The starting design is a 65-residue minibinder that lays a helix and a strand against dihydrofolate reductase from Erysipelothrix. Every structure and outcome here comes from a prediction model, with nothing measured at the bench.

Target: MITCIAAMNQYGTIGRDGVMPWHSSEDLKHFKSYTMGKDLCMGRVTYEGLPQKLRGRNIHVITTDTTYPNSIQDINAFFKTYKNSEKECVVCGGGTIYELLLPICDKLVLSFIKDNDVIGDTYFPSFSINEFRIKEMREFKEYNLVIYERVI

Starting binder: SLVKFFKQLALQLFRNVDNPESFSFRVRIIFDDDDDDENRIAYVLITLYQTKDGKKRIRIRLIYE

The binder's first helix presents Leu2, Phe5, Phe6, Leu9 and Leu13 to a largely hydrophobic target patch that includes Phe112, Ile129, Ile134 and Met137. Its first strand pairs with the target's backbone through Arg28 and Ile30. Each step makes swaps in the parent, the best binder so far, and is judged against it.

Q: Can you tell me whether binding gets worse or better with Leu13→Gln?

A: Worse, the model predicts. Leu13 nestles among the target's Phe127, Ser128, Ile129 and Tyr148. Glutamine adds hydrogen bonds to the backbone of target Ser128 and Phe132, but loses Tyr148 and the backbone bond to Ile129, apparently a poor trade in this parent.

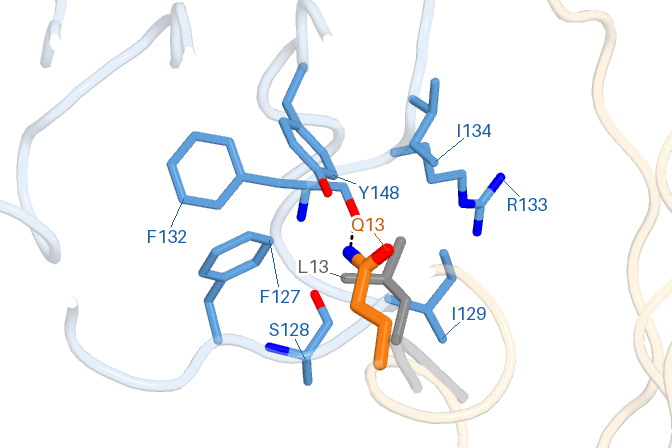
Leu13→Gln near target Phe127, Ile129 and Tyr148, with the old side chain gray, the new one orange and target residues blue. Each close-up shows one of several predicted models, with close polar atoms joined by dashes; the text follows the consensus of the predictions, so the two can differ.

Q: Could Leu13→Ile + Asp32→Glu boost affinity?

A: No, predicted binding falls sharply, and the model cannot place the binder reliably. Isoleucine branches close to the backbone and may fit leucine's niche badly, though Asp32, which grazes target Glu139 and Phe140, changes too.

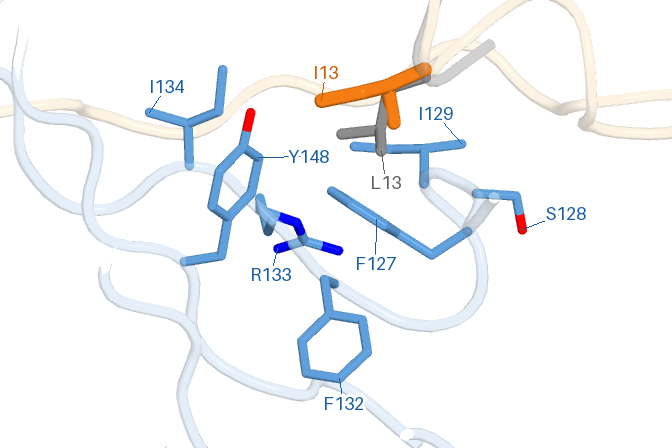
Leu13→Ile beside target Phe127, Ile129 and Tyr148.

Q: Is Arg28→Lys + Ile29→Met better, worse or a tie?

A: Far worse by prediction, with no dependable placement. Arg28 forms a salt bridge with target Glu136, while Ile29 only brushes Met137. Lysine keeps the charge, so either arginine's shape matters or methionine unsettles the strand.

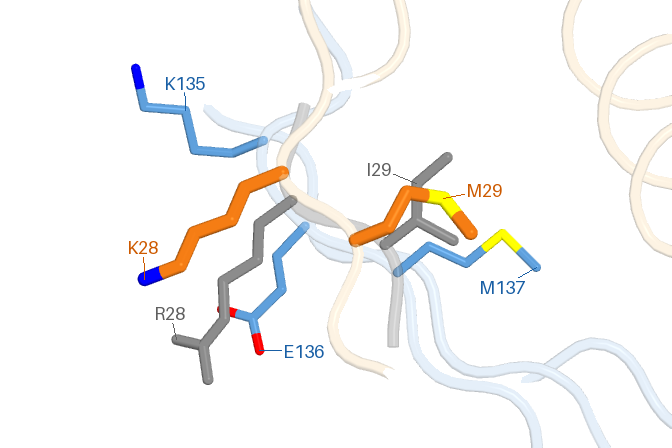
Arg28→Lys + Ile29→Met beside target Lys135, Glu136 and Met137.

Q: How does Leu13→Ile + Val27→Asn change binding?

A: It erodes predicted binding severely, leaving the pose uncertain. Val27 rests against target Ile134 and Glu136, and polar asparagine probably suits that strand position poorly. Isoleucine at 13 is again a suspect.

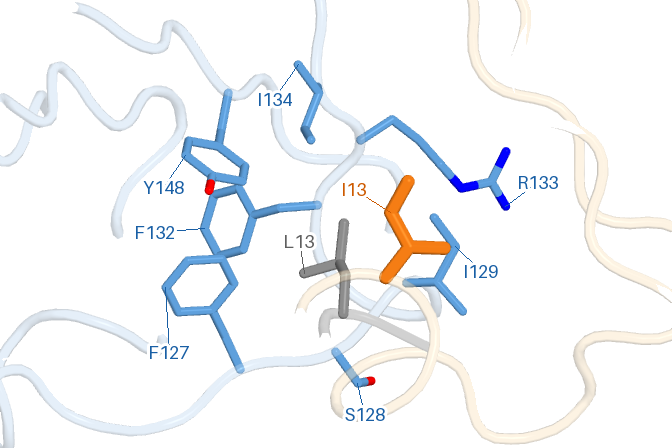
Leu13→Ile laid onto the parent's pose, near target Phe127, Ile129 and Tyr148.

Q: Does binding get worse or better with Arg28→Leu + Leu48→Asp?

A: Much worse, most likely, as no convincing complex is modelled. Leucine cannot make the salt bridge to target Glu136, and aspartate puts a charge where Leu48 meets the target's nonpolar Ile129. Either could be responsible.

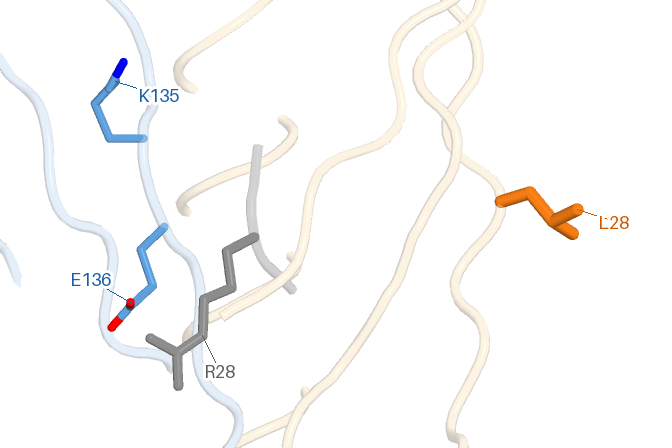
Arg28→Leu laid onto the parent's pose, beside target Lys135 and Glu136.

Q: Could Phe5→Met + Asp32→Lys strengthen binding?

A: No, a steep drop is predicted, without a settled pose. Phe5 lies against the target's Phe112, Met137, Asn144 and Val146, and flexible methionine may not replace its flat ring. The charge reversal at 32 clouds the verdict.

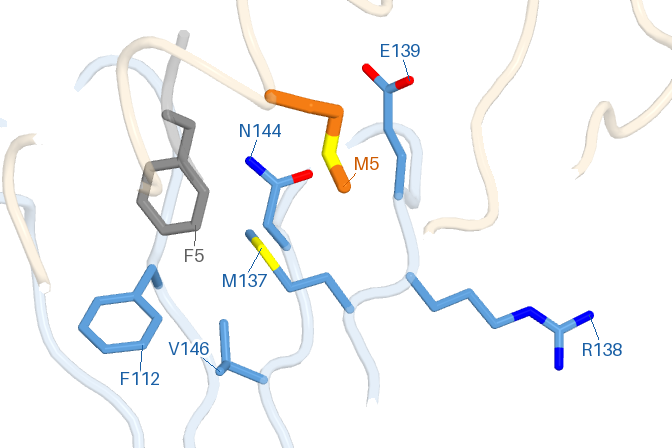
Phe5→Met among target Phe112, Met137, Asn144 and Val146.

Q: Which tag fits Phe25→Asp + Leu48→Met: better, worse or tie?

A: Worse, by a wide computed margin, and the docking becomes unreliable. Phe25 covers target Ile129, Arg133 and Ile134, and Leu48 also touches Ile129. Exchanging a ring for a small charge seems the harsher swap, though neither is tested alone.

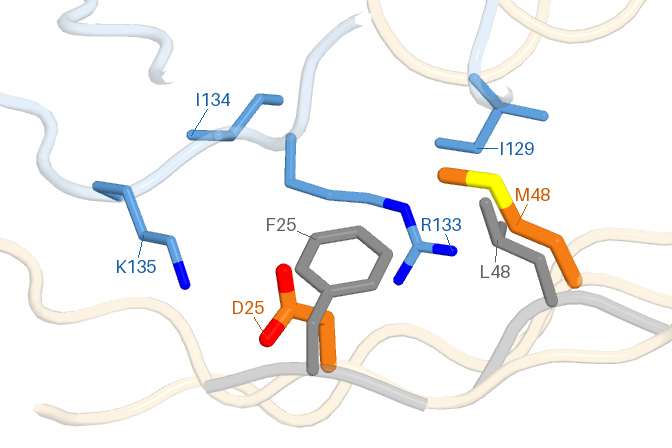
Phe25→Asp + Leu48→Met near target Ile129, Arg133 and Ile134.

Q: What does Leu2→Ile + Phe6→Leu do to binding?

A: It boosts predicted binding, and this variant becomes the parent. Ile2 still meets target Met137 and Glu139, and Leu6 still meets Ile134 and Met137. Binder Phe5 loses target Val146, and Leu9 loses Ile134. The helix may seat more comfortably, but the contacts do not explain the gain.

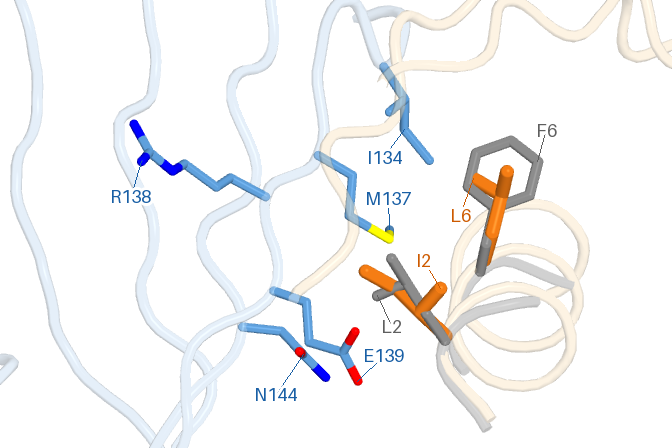
Leu2→Ile + Phe6→Leu beside target Ile134, Met137 and Glu139.

Q: Can you say which way binding moves with Phe14→Gly + Phe25→Tyr?

A: Far downward, the model suggests, and it finds no trustworthy pose. Phe14 only skims target Ile129, but glycine could weaken the binder's helix and core. Tyrosine merely adds a hydroxyl to the ring covering target Ile129, Arg133 and Ile134.

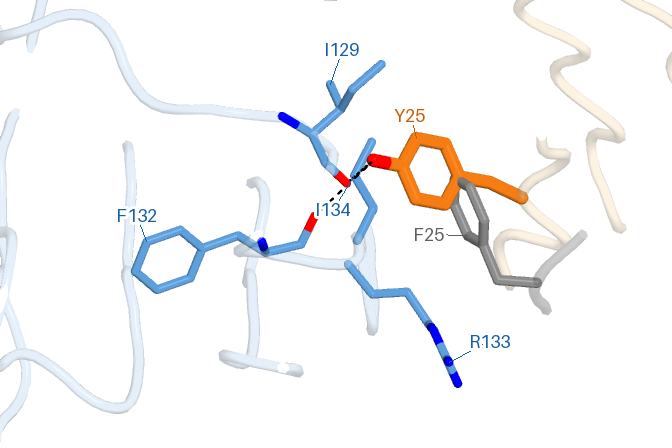
Phe25→Tyr beside target Ile129, Arg133 and Ile134.

Q: Could Phe23→Asp + Ile29→Asp raise affinity?

A: No, expected binding collapses, along with confidence in the pose. Phe23 leans on target Ile129 and Arg133, and Ile29 is marginal to the interface. Aspartate is a poor strand former, so two may disrupt the binder's fold.

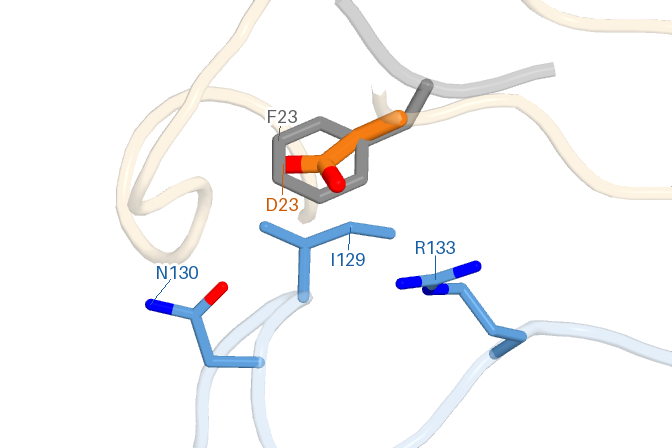
Phe23→Asp laid onto the parent's pose, near target Ile129, Asn130 and Arg133.

Q: Better, worse or tie for Val17→Asn?

A: Worse, as computed. Asparagine keeps this loop position's contacts with target Ile129 and Asn130 and adds a hydrogen bond to Asn130. Binder Asn16 also reaches target Phe127 and Ser128. Perhaps these gains do not repay the loss of valine's nonpolar cover over Ile129.

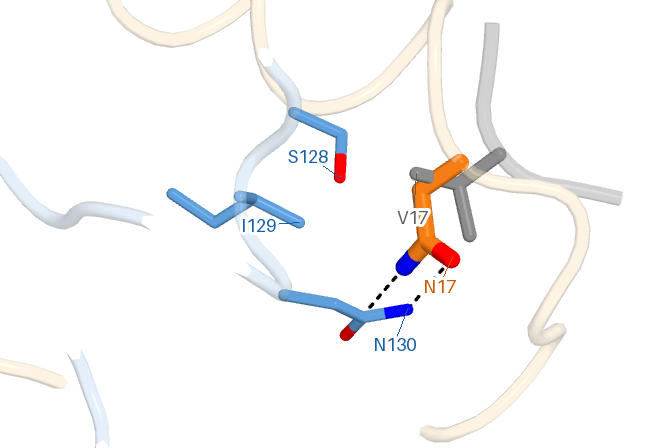
Val17→Asn beside target Ser128, Ile129 and Asn130.

Q: Briefly, how does Leu13→Phe + Asn19→Trp affect binding?

A: It cuts predicted binding drastically, and the placement is doubtful. Leu13, now also touching target Ile134, occupies a niche that may be too tight for a ring. Asn19 has no lasting target contact, but tryptophan could disturb its loop.

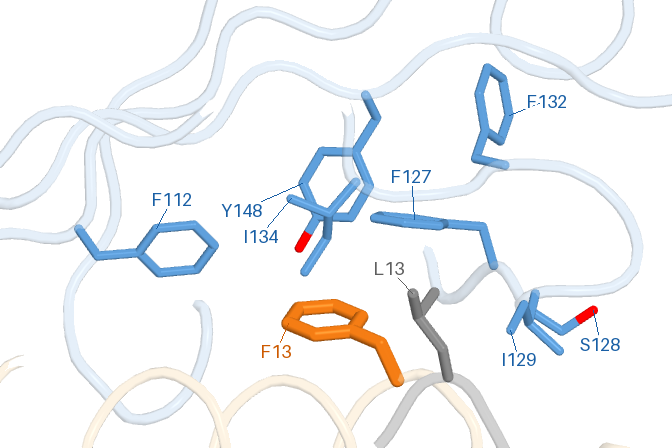
Leu13→Phe among target Phe127, Ile129, Ile134 and Tyr148.

Q: Is binding worse or better with Phe23→Val?

A: Better, the model predicts, and valine is carried forward. Phenylalanine presses on target Ile129 and Arg133, whereas valine makes only glancing contact. The gain may instead come from valine's preference for strands, or from relieved crowding.

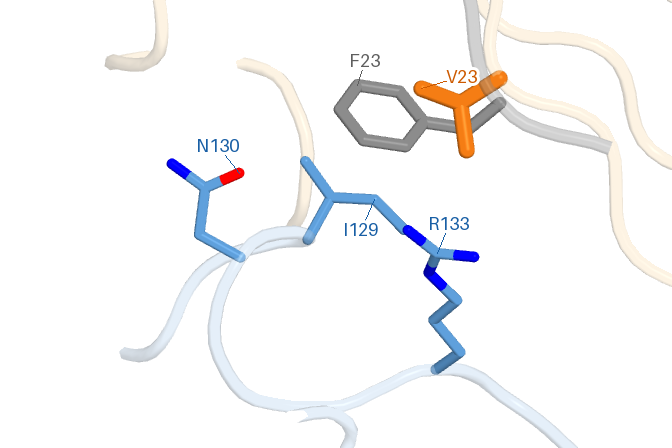
Phe23→Val near target Ile129, Asn130 and Arg133.

Q: Could Leu13→Gln + Phe25→Tyr boost affinity?

A: Yes, predicted binding rises, giving a new parent. Gln13 gives up leucine's contacts with target Ser128 and Ile134 but hydrogen-bonds to the backbone of Ser128 and Phe132, this time keeping Tyr148 and the backbone bond to Ile129. Tyr25 retains phenylalanine's partners, and binder Asn16 engages target Phe127 and Ser128. Both swaps appeared in losing variants, so context seems to matter, and neither earns sole credit.

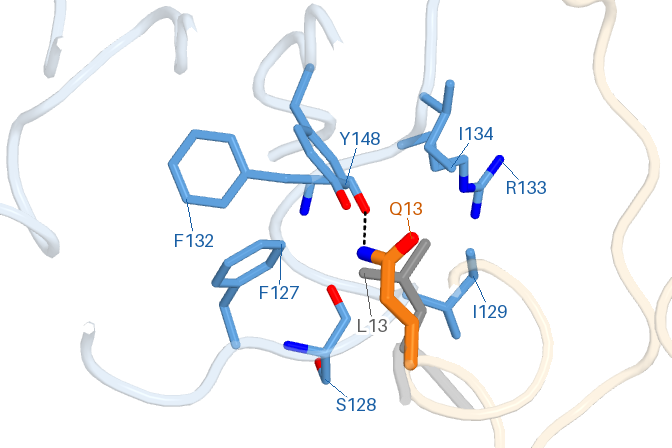
Leu13→Gln among target Ser128, Ile129, Phe132 and Tyr148.

Q: How would you tag Ile2→Met + Arg28→Tyr: better, worse or tie?

A: Much worse in the model, which cannot settle on a pose. Tyrosine forfeits the salt bridge to target Glu136, a plausible cause, although methionine also alters the side chain facing target Met137 and Glu139.

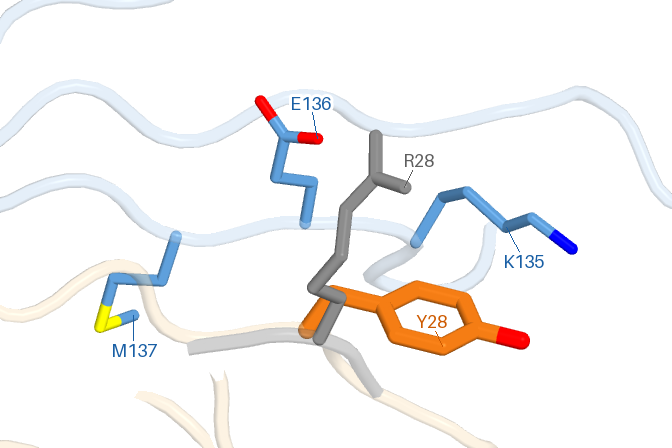
Arg28→Tyr laid onto the parent's pose, beside target Lys135, Glu136 and Met137.

Q: In short, how does Ile30→Tyr change binding?

A: It leaves predicted binding about as is, so the parent stays. Tyrosine keeps the contacts with target Glu136 and Arg138 and the backbone bonds to Met137 and Glu139, while binder Gln13 picks up target Ser128. This position probably works mainly through its backbone.

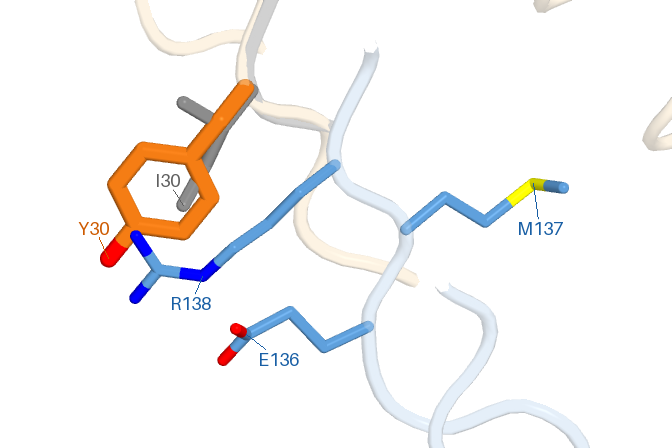
Ile30→Tyr beside target Glu136, Met137 and Arg138.

Q: Does binding get worse or better with Lys4→Asp + Ile30→Tyr?

A: Most likely neither, by prediction, and the parent stands. Neither residue at 4 steadily touches the target, which may be why reversing its charge matters little. Tyr30 again preserves isoleucine's contacts, though binder Arg28 loses its snug fit against target Glu136.

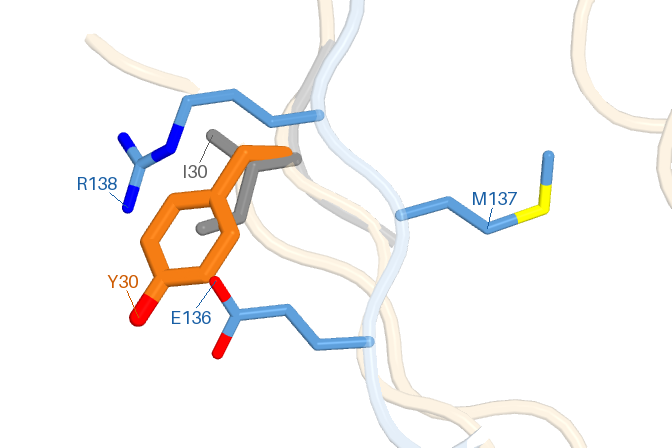
Ile30→Tyr near target Glu136, Met137 and Arg138.

The best design overall carries Leu2→Ile + Phe6→Leu + Leu13→Gln + Phe23→Val + Phe25→Tyr. It is predicted to bind far better than the start, with a confidently modelled interface.

Final binder: SIVKFLKQLALQQFRNVDNPESVSYRVRIIFDDDDDDENRIAYVLITLYQTKDGKKRIRIRLIYE

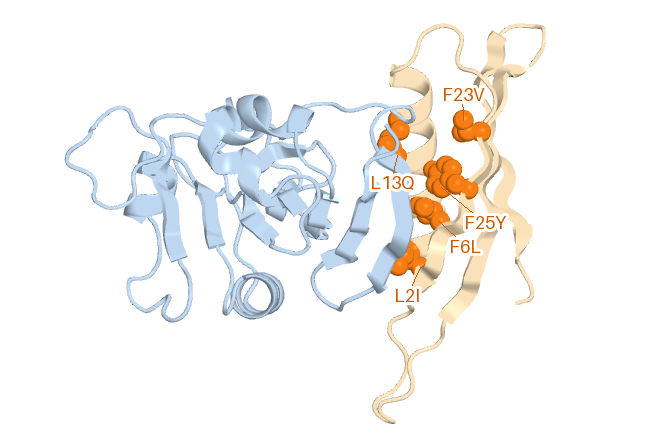
The final complex, target pale blue and binder pale orange, with side chains that differ from the start as orange spheres.

For this target, the predictions favor nonpolar helix residues, Ile2, Phe5, Leu6 and Leu9, over its Phe112, Ile134 and Met137. Around target Ile129 they favor a ring at binder position 25, leucine at 48 and valine at 17 and 23. Position 13 takes leucine or, in the right surroundings, a glutamine that bonds to the target's backbone. The binder's strand should keep Val27 against target Ile134 and pair through positions 28 and 30, with arginine facing target Glu136 and either isoleucine or tyrosine at 30.

The predictions discourage asparagine at 17. They also warn against replacing Arg28 or Phe5, isoleucine or phenylalanine at 13, glycine at 14 and aspartate at nonpolar strand positions, though those warnings all rest on paired swaps.